Engineer: What is the target, and where does the binder sit?

Analyst: It is an ASCH domain-containing protein from Bacteroidota. The binder, a nanobody, is modelled against a surface of strands, adjoining loops and a bit of helix. All structures and outcomes here are computed, not measured.

Engineer: Here is the target: MSKKKNLTLSIKQVYFDEILAGTKKIETREIRPKNVHRYCRVDEEGYVIEDEETGNILPVEYDTITFLTGAYKGTRPRMVVKVERADIFLLVDEETGELIILQDEKGKDYNAAIIEYSLGEIISRP

And the starting nanobody, numbered sequentially rather than by an antibody scheme: QVQLVESGGGVVQTGDSLMLSCTVSGHTSDIIIVGWFRQTPRKQREFVAAILWSSDGTIYGNSVKGRFTVSRDNAKNMVYLRMNSLKPEDTAVYFCAVRLSPRSSTGRLGKPDYWGQGTQVTVSS

Computed backbone of the complex, before any changes:
Amino acid sequence: MSKKKNLTLSIKQVYFDEILAGTKKIETREIRPKNVHRYCRVDEEGYVIEDEETGNILPVEYDTITFLTGAYKGTRPRMVVKVERADIFLLVDEETGELIILQDEKGKDYNAAIIEYSLGEIISRP
Amino acid sequence: QVQLVESGGGVVQTGDSLMLSCTVSGHTSDIIIVGWFRQTPRKQREFVAAILWSSDGTIYGNSVKGRFTVSRDNAKNMVYLRMNSLKPEDTAVYFCAVRLSPRSSTGRLGKPDYWGQGTQVTVSS
Repeated sequence: MSKKKNLTLSIKQVYFDEILAGTKKIETREIRPKNVHRYCRVDEEGYVIEDEETGNILPVEYDTITFLTGAYKGTRPRMVVKVERADIFLLVDEETGELIILQDEKGKDYNAAIIEYSLGEIISRP
Repeated sequence: QVQLVESGGGVVQTGDSLMLSCTVSGHTSDIIIVGWFRQTPRKQREFVAAILWSSDGTIYGNSVKGRFTVSRDNAKNMVYLRMNSLKPEDTAVYFCAVRLSPRSSTGRLGKPDYWGQGTQVTVSS
């Protein structure tokens, strides 16, 4: 059987509580050059892999996210939440339709992007 | 059905700091990003900065990176834009705007769903 894949994220207590209460169903993270491999499938050269039909960037397929909250004191409160789907979006300028291009700390250009996780069932409660 | 109200604009001198506020109210459960944009009479609206609703991750346009900081007060549903080292070219009407989850695999996150009325910032030489 294939192994389930898990992503571990730190989250502020207020957002942790909203997920636990069922009022927050979407988790969004910025994609930057340093973290692209966490969120996007990449080829051997490190380039993101795109869907051939749509051109959309393919996300790493996580089955679950483990959310950690609180300051480290040996253990942190946590929960495990099913990922229903992941969507990667490039940000565009609303007036021109052009991609928003940002610069990293070294001045190198990259596309502004986010990943949206649609959250499902809580598998393990704190 | 999200309402946005900006405040904090005014007239300042080159090199000054100013903080704008955006009060976010109404149905906020689908918000994924709150952004700041600015408009001059002669130019198209420009992306300034944004904050991710669920993680407080921040995104900055190149012209403001290192000078502006966006933050959020969750208890008050307020988003702030602190503008430091202001220049005359920062003169504009500043808008906050909200993007909701599109709930689809479009690959692009386009124009905001809701806009505030804007607040004027004027930076004198």

With that as the current lead, what does Gly110→Asp in CDR3 do?

Analyst: It is predicted to weaken binding. Either residue only grazes target Val92. Binder Arg108 gains a hydrogen bond to target Gly97's backbone, while binder Asn62 stops packing against target Leu102. These shifts offer no clear explanation.

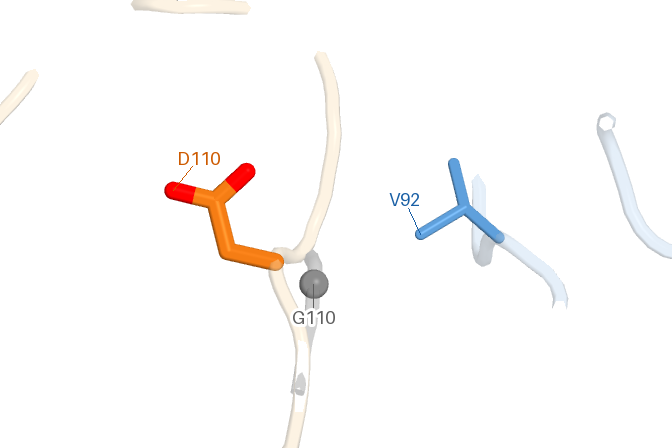
Gly110→Asp near target Val92, with the old side chain gray, the new one orange and target residues blue. The close-ups each come from a single predicted structure, whose polar contacts are dashed; the text goes by what most predictions agree on, which may be fewer bonds.

Engineer: And Arg108→Ile, in the same loop?

Analyst: Predicted binding is much weaker, and the variant cannot be placed reliably. The arginine lies against target Val92. A short, branched isoleucine may lack the reach to do likewise, but that is conjecture.

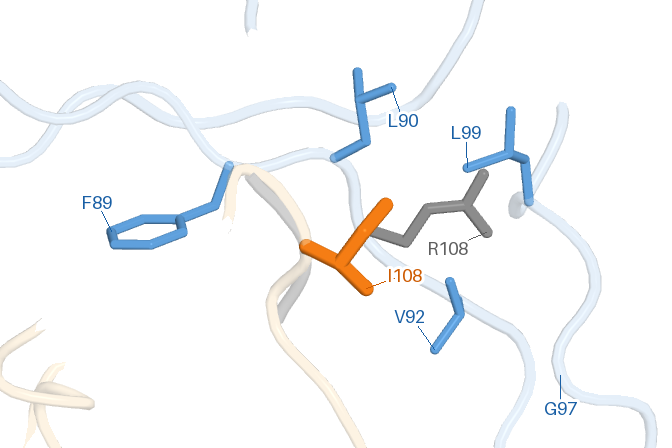
Arg108→Ile with target Phe89, Leu90, Val92, Gly97 and Leu99.

Engineer: What about Ser55→Arg in CDR2?

Analyst: This replacement is predicted to weaken binding sharply, leaving no trustworthy pose. The serine hydrogen-bonds to target Thr28's backbone and rests against target Arg29. Arginine could crowd that spot and bring like charges together.

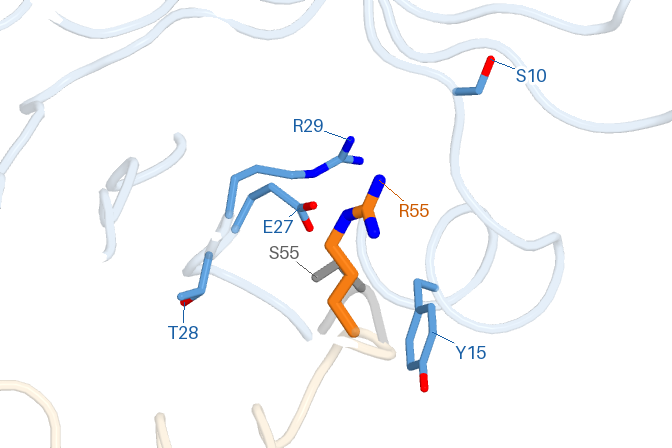
Ser55→Arg with target Tyr15, Glu27, Thr28 and Arg29.

Engineer: How does Leu52→Phe, also in CDR2, fare?

Analyst: Binding is predicted to weaken greatly, and the placement becomes uncertain. Leucine fits against the target strand at Thr28, Arg29 and Glu30. Phenylalanine is also hydrophobic, but its rigid ring may not fit there.

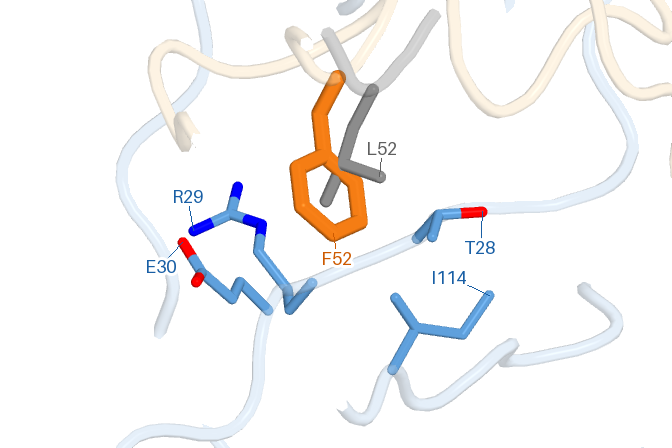
Leu52→Phe with target Thr28, Arg29, Glu30 and Ile114.

Engineer: Back in CDR3, what of Thr106→His?

Analyst: The prediction is weaker binding. Like threonine, histidine only brushes target Asn56 and Phe89. The contacts don't explain the loss, though the ring may add bulk for no return.

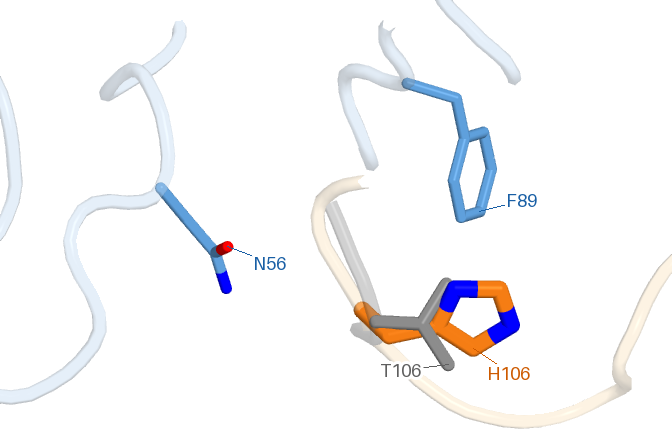
Thr106→His near target Asn56 and Phe89.

Engineer: And its neighbor, Ser105→Thr?

Analyst: That is predicted to weaken binding. The backbone hydrogen bond to target Asn56 survives, but the serine's bond to target Asp87 disappears. Threonine's extra methyl probably turns the hydroxyl away from its partner.

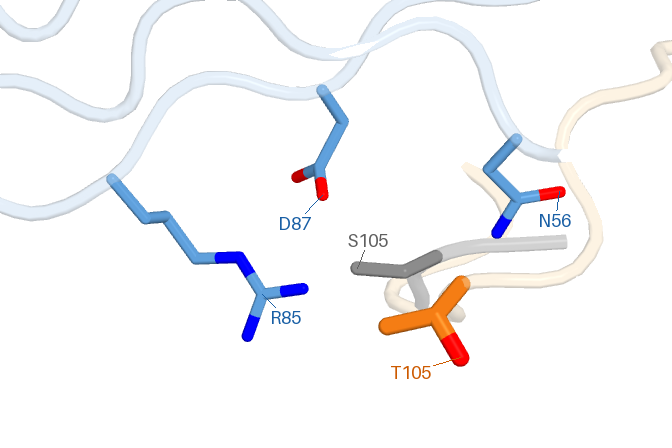
Ser105→Thr with target Asn56, Arg85 and Asp87.

Engineer: What happens with Pro112→Arg, late in CDR3?

Analyst: A large drop in binding is predicted, with no dependable pose. Proline packs against target Glu94. Arginine could in principle pair with that acid, but proline's ring restrains the backbone, and the loop may need that shape.

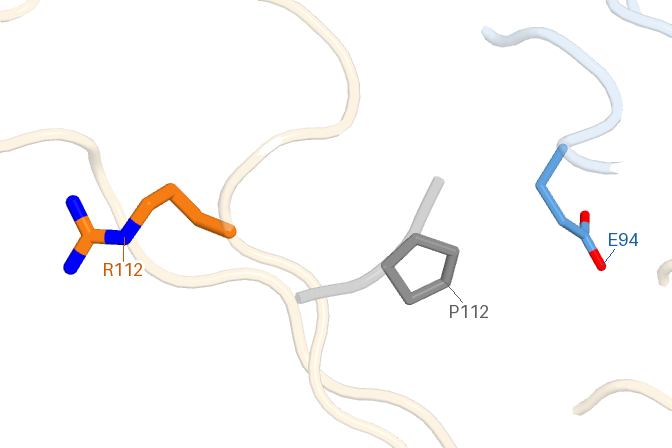
Pro112→Arg near target Glu94, with the variant laid onto the earlier design's pose.

Engineer: And Leu109→Ser in CDR3?

Analyst: It is expected to weaken binding. Leucine packs against target Phe89 and Ile114 and forms backbone hydrogen bonds with target Leu90 and Val92. Serine merely skims the latter pair. Binder Gly110 takes over from Gly107 in bonding to target Leu90, and binder Arg108 and Pro112 lose their packing. The leucine seems to anchor the loop.

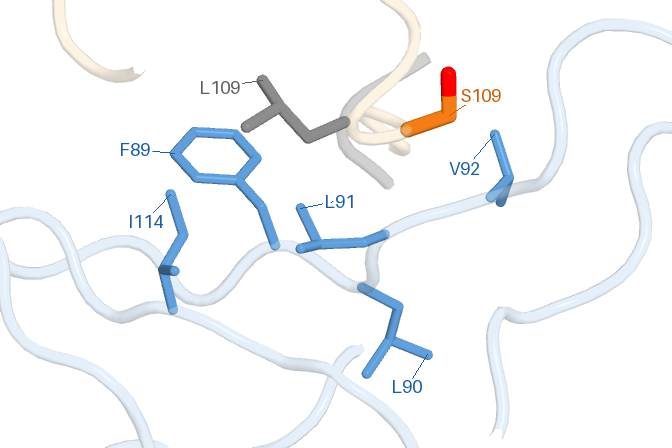
Leu109→Ser with target Phe89, Leu90, Val92 and Ile114.

Engineer: What does Thr106→Gly do?

Analyst: It is predicted to strengthen binding, so this variant becomes the current lead. Glycine itself only lightly touches target Asn56 and Asp87 through Phe89. Around it, binder Ser104's backbone gains a hydrogen bond to target Arg85, and binder Gly107 and Arg108 bond to the backbones of target Ile88 and Gly97 respectively. Binder Leu109 loses its bond to target Val92. Removing the side chain may let the loop settle along the strand, which would also fit histidine's result.

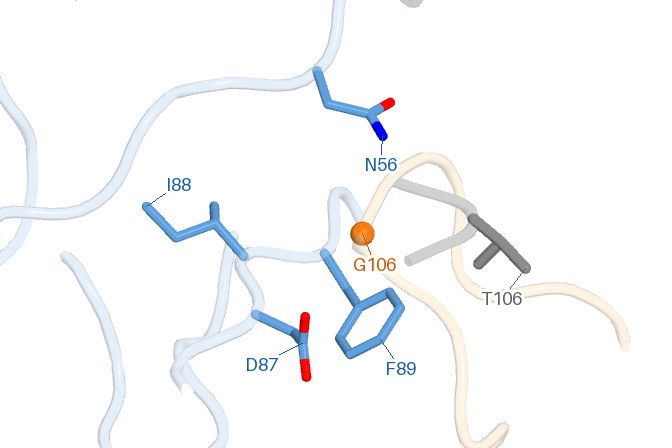
Thr106→Gly with target Asn56, Asp87, Ile88 and Phe89.

Engineer: With Gly106 carried forward, what about Ser101→Lys in CDR3?

Analyst: Predicted binding is essentially unchanged, and the current lead stays. Lysine trades serine's hydrogen bond to target Glu116 for a salt bridge, and packs against it and target Ile26. However, binder Ser104 and Ser105 lose their backbone bonds to target Arg85 and Asn56, perhaps cancelling the gain.

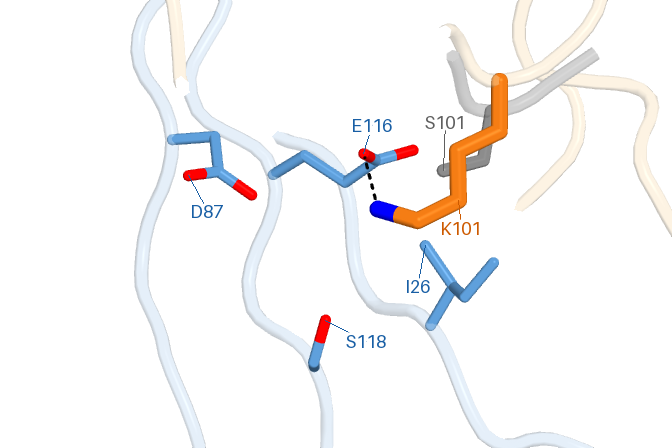
Ser101→Lys with target Ile26, Asp87 and Glu116.

Engineer: And Ser104→Tyr, further along?

Analyst: It makes no real difference to predicted binding and is not kept. Tyrosine packs against target Phe89 but gives up the backbone bond to target Arg85. Binder Arg45's backbone gains a bond to target Glu95, while binder Leu52 leaves target Ile114. It looks like an even trade.

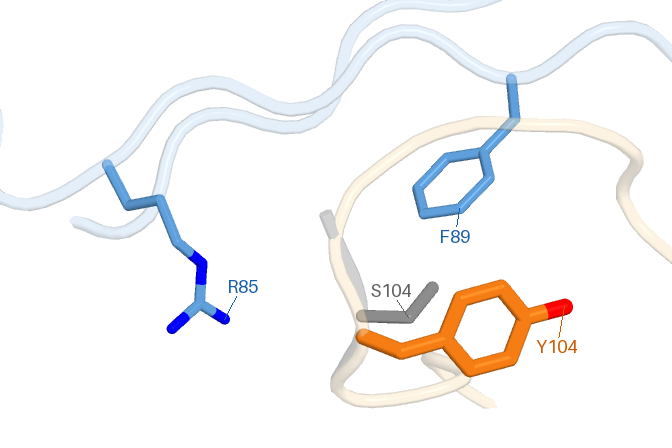
Ser104→Tyr with target Arg85 and Phe89.

Engineer: How about Gly107→Ile in CDR3?

Analyst: Much weaker binding is predicted, and no pose is convincing. The glycine pairs backbone to backbone with target Ile88 and Leu90. Such a close approach probably leaves little room for a side chain.

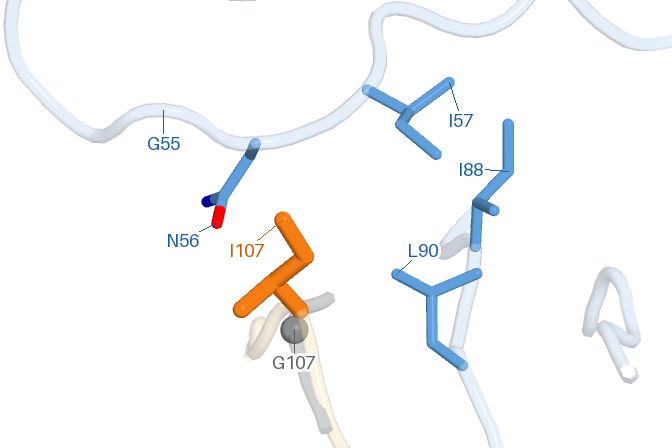
Gly107→Ile with target Asn56, Ile57, Ile88 and Leu90.

Engineer: And Gly107→Leu?

Analyst: This too is predicted to weaken binding greatly, again without a reliable placement. Leucine branches further from the backbone than isoleucine, so the shared problem is likely bulk, or the loss of glycine's flexibility.

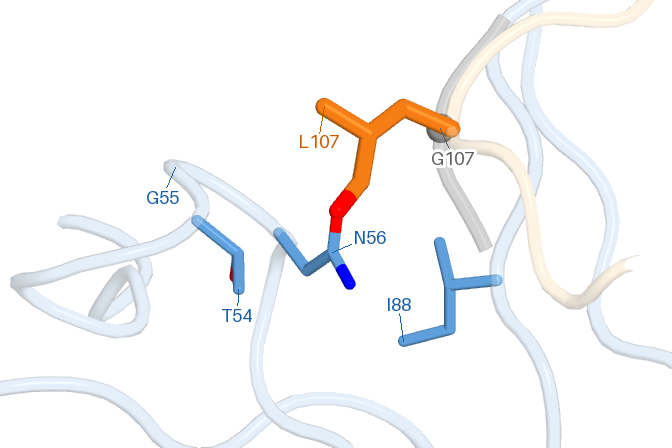
Gly107→Leu with target Thr54, Gly55, Asn56 and Ile88.

Engineer: What does Ser54→Gly in CDR2 do?

Analyst: Binding is predicted to strengthen, making this the current lead. Serine hydrogen-bonds to target Lys24 and Thr28's backbone and packs against Glu27, whereas glycine only brushes target Ile11, Tyr15, Lys24 and Glu27. Binder Trp53 also loses its backbone bond to target Tyr15, though binder Arg99 gains a bond to target Val92's backbone. The contacts hardly explain the improvement; glycine may relieve strain in the loop.

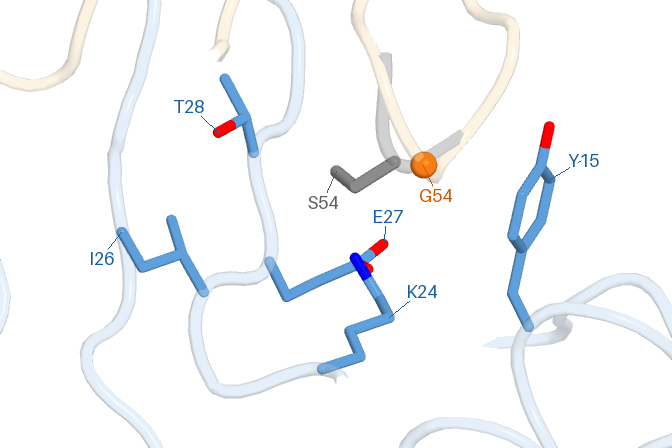
Ser54→Gly with target Tyr15, Lys24, Glu27 and Thr28.

Engineer: With both glycines in place, what about Leu109→Phe?

Analyst: It is predicted to weaken binding substantially. Leucine now packs against target Phe89 and Leu91 and bonds to Leu90's backbone, but phenylalanine lies against target Val92 and Leu99 instead. New contacts appear, including binder Arg99 against target Phe89. Yet Arg99 loses its bond to target Val92, binder Gly107 loses its bond to target Ile88, and binder Asn74 stops packing against target Tyr15. Taken with serine's result, this suggests the site needs leucine's size and shape.

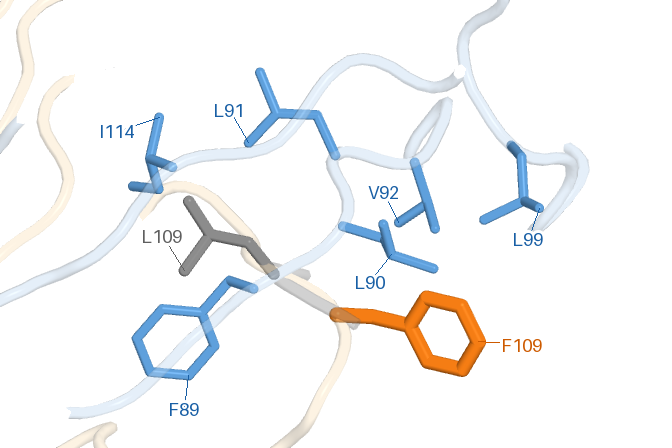
Leu109→Phe with target Phe89, Leu91, Val92 and Leu99.

Engineer: Which design is best overall?

Analyst: The one carrying Ser54→Gly/Thr106→Gly. It is predicted to bind far more strongly than the start, with a confidently modelled interface.

Its sequence is: QVQLVESGGGVVQTGDSLMLSCTVSGHTSDIIIVGWFRQTPRKQREFVAAILWGSDGTIYGNSVKGRFTVSRDNAKNMVYLRMNSLKPEDTAVYFCAVRLSPRSSGGRLGKPDYWGQGTQVTVSS

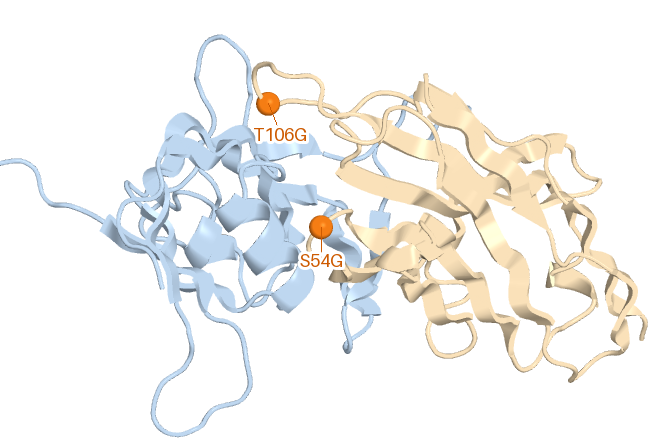
The final complex, with the target pale blue, the binder pale orange and the changed positions as orange spheres.

Engineer: So what does this target want from a binder?

Analyst: The predictions favor a CDR3 lying close along target Ile88 to Val92. On the binder, that means glycine at 106 and 107, leucine at 109, and keeping Ser105, Arg108, Gly110 and Pro112. Position 101 tolerates lysine and 104 tolerates tyrosine, without benefit.

In CDR2, they favor Leu52 against target Thr28 to Glu30, glycine at 54, and a small hydrogen-bonding serine at 55. Binder Asp56's salt bridge to target Lys12 and the framework contacts with target Tyr15, Glu94 and Gln103 also carry the modelled interface, though no variant tests those binder residues.

The things to avoid are added bulk at binder positions 52, 55, 106 and 107, and either a small polar residue or an aromatic ring at 109.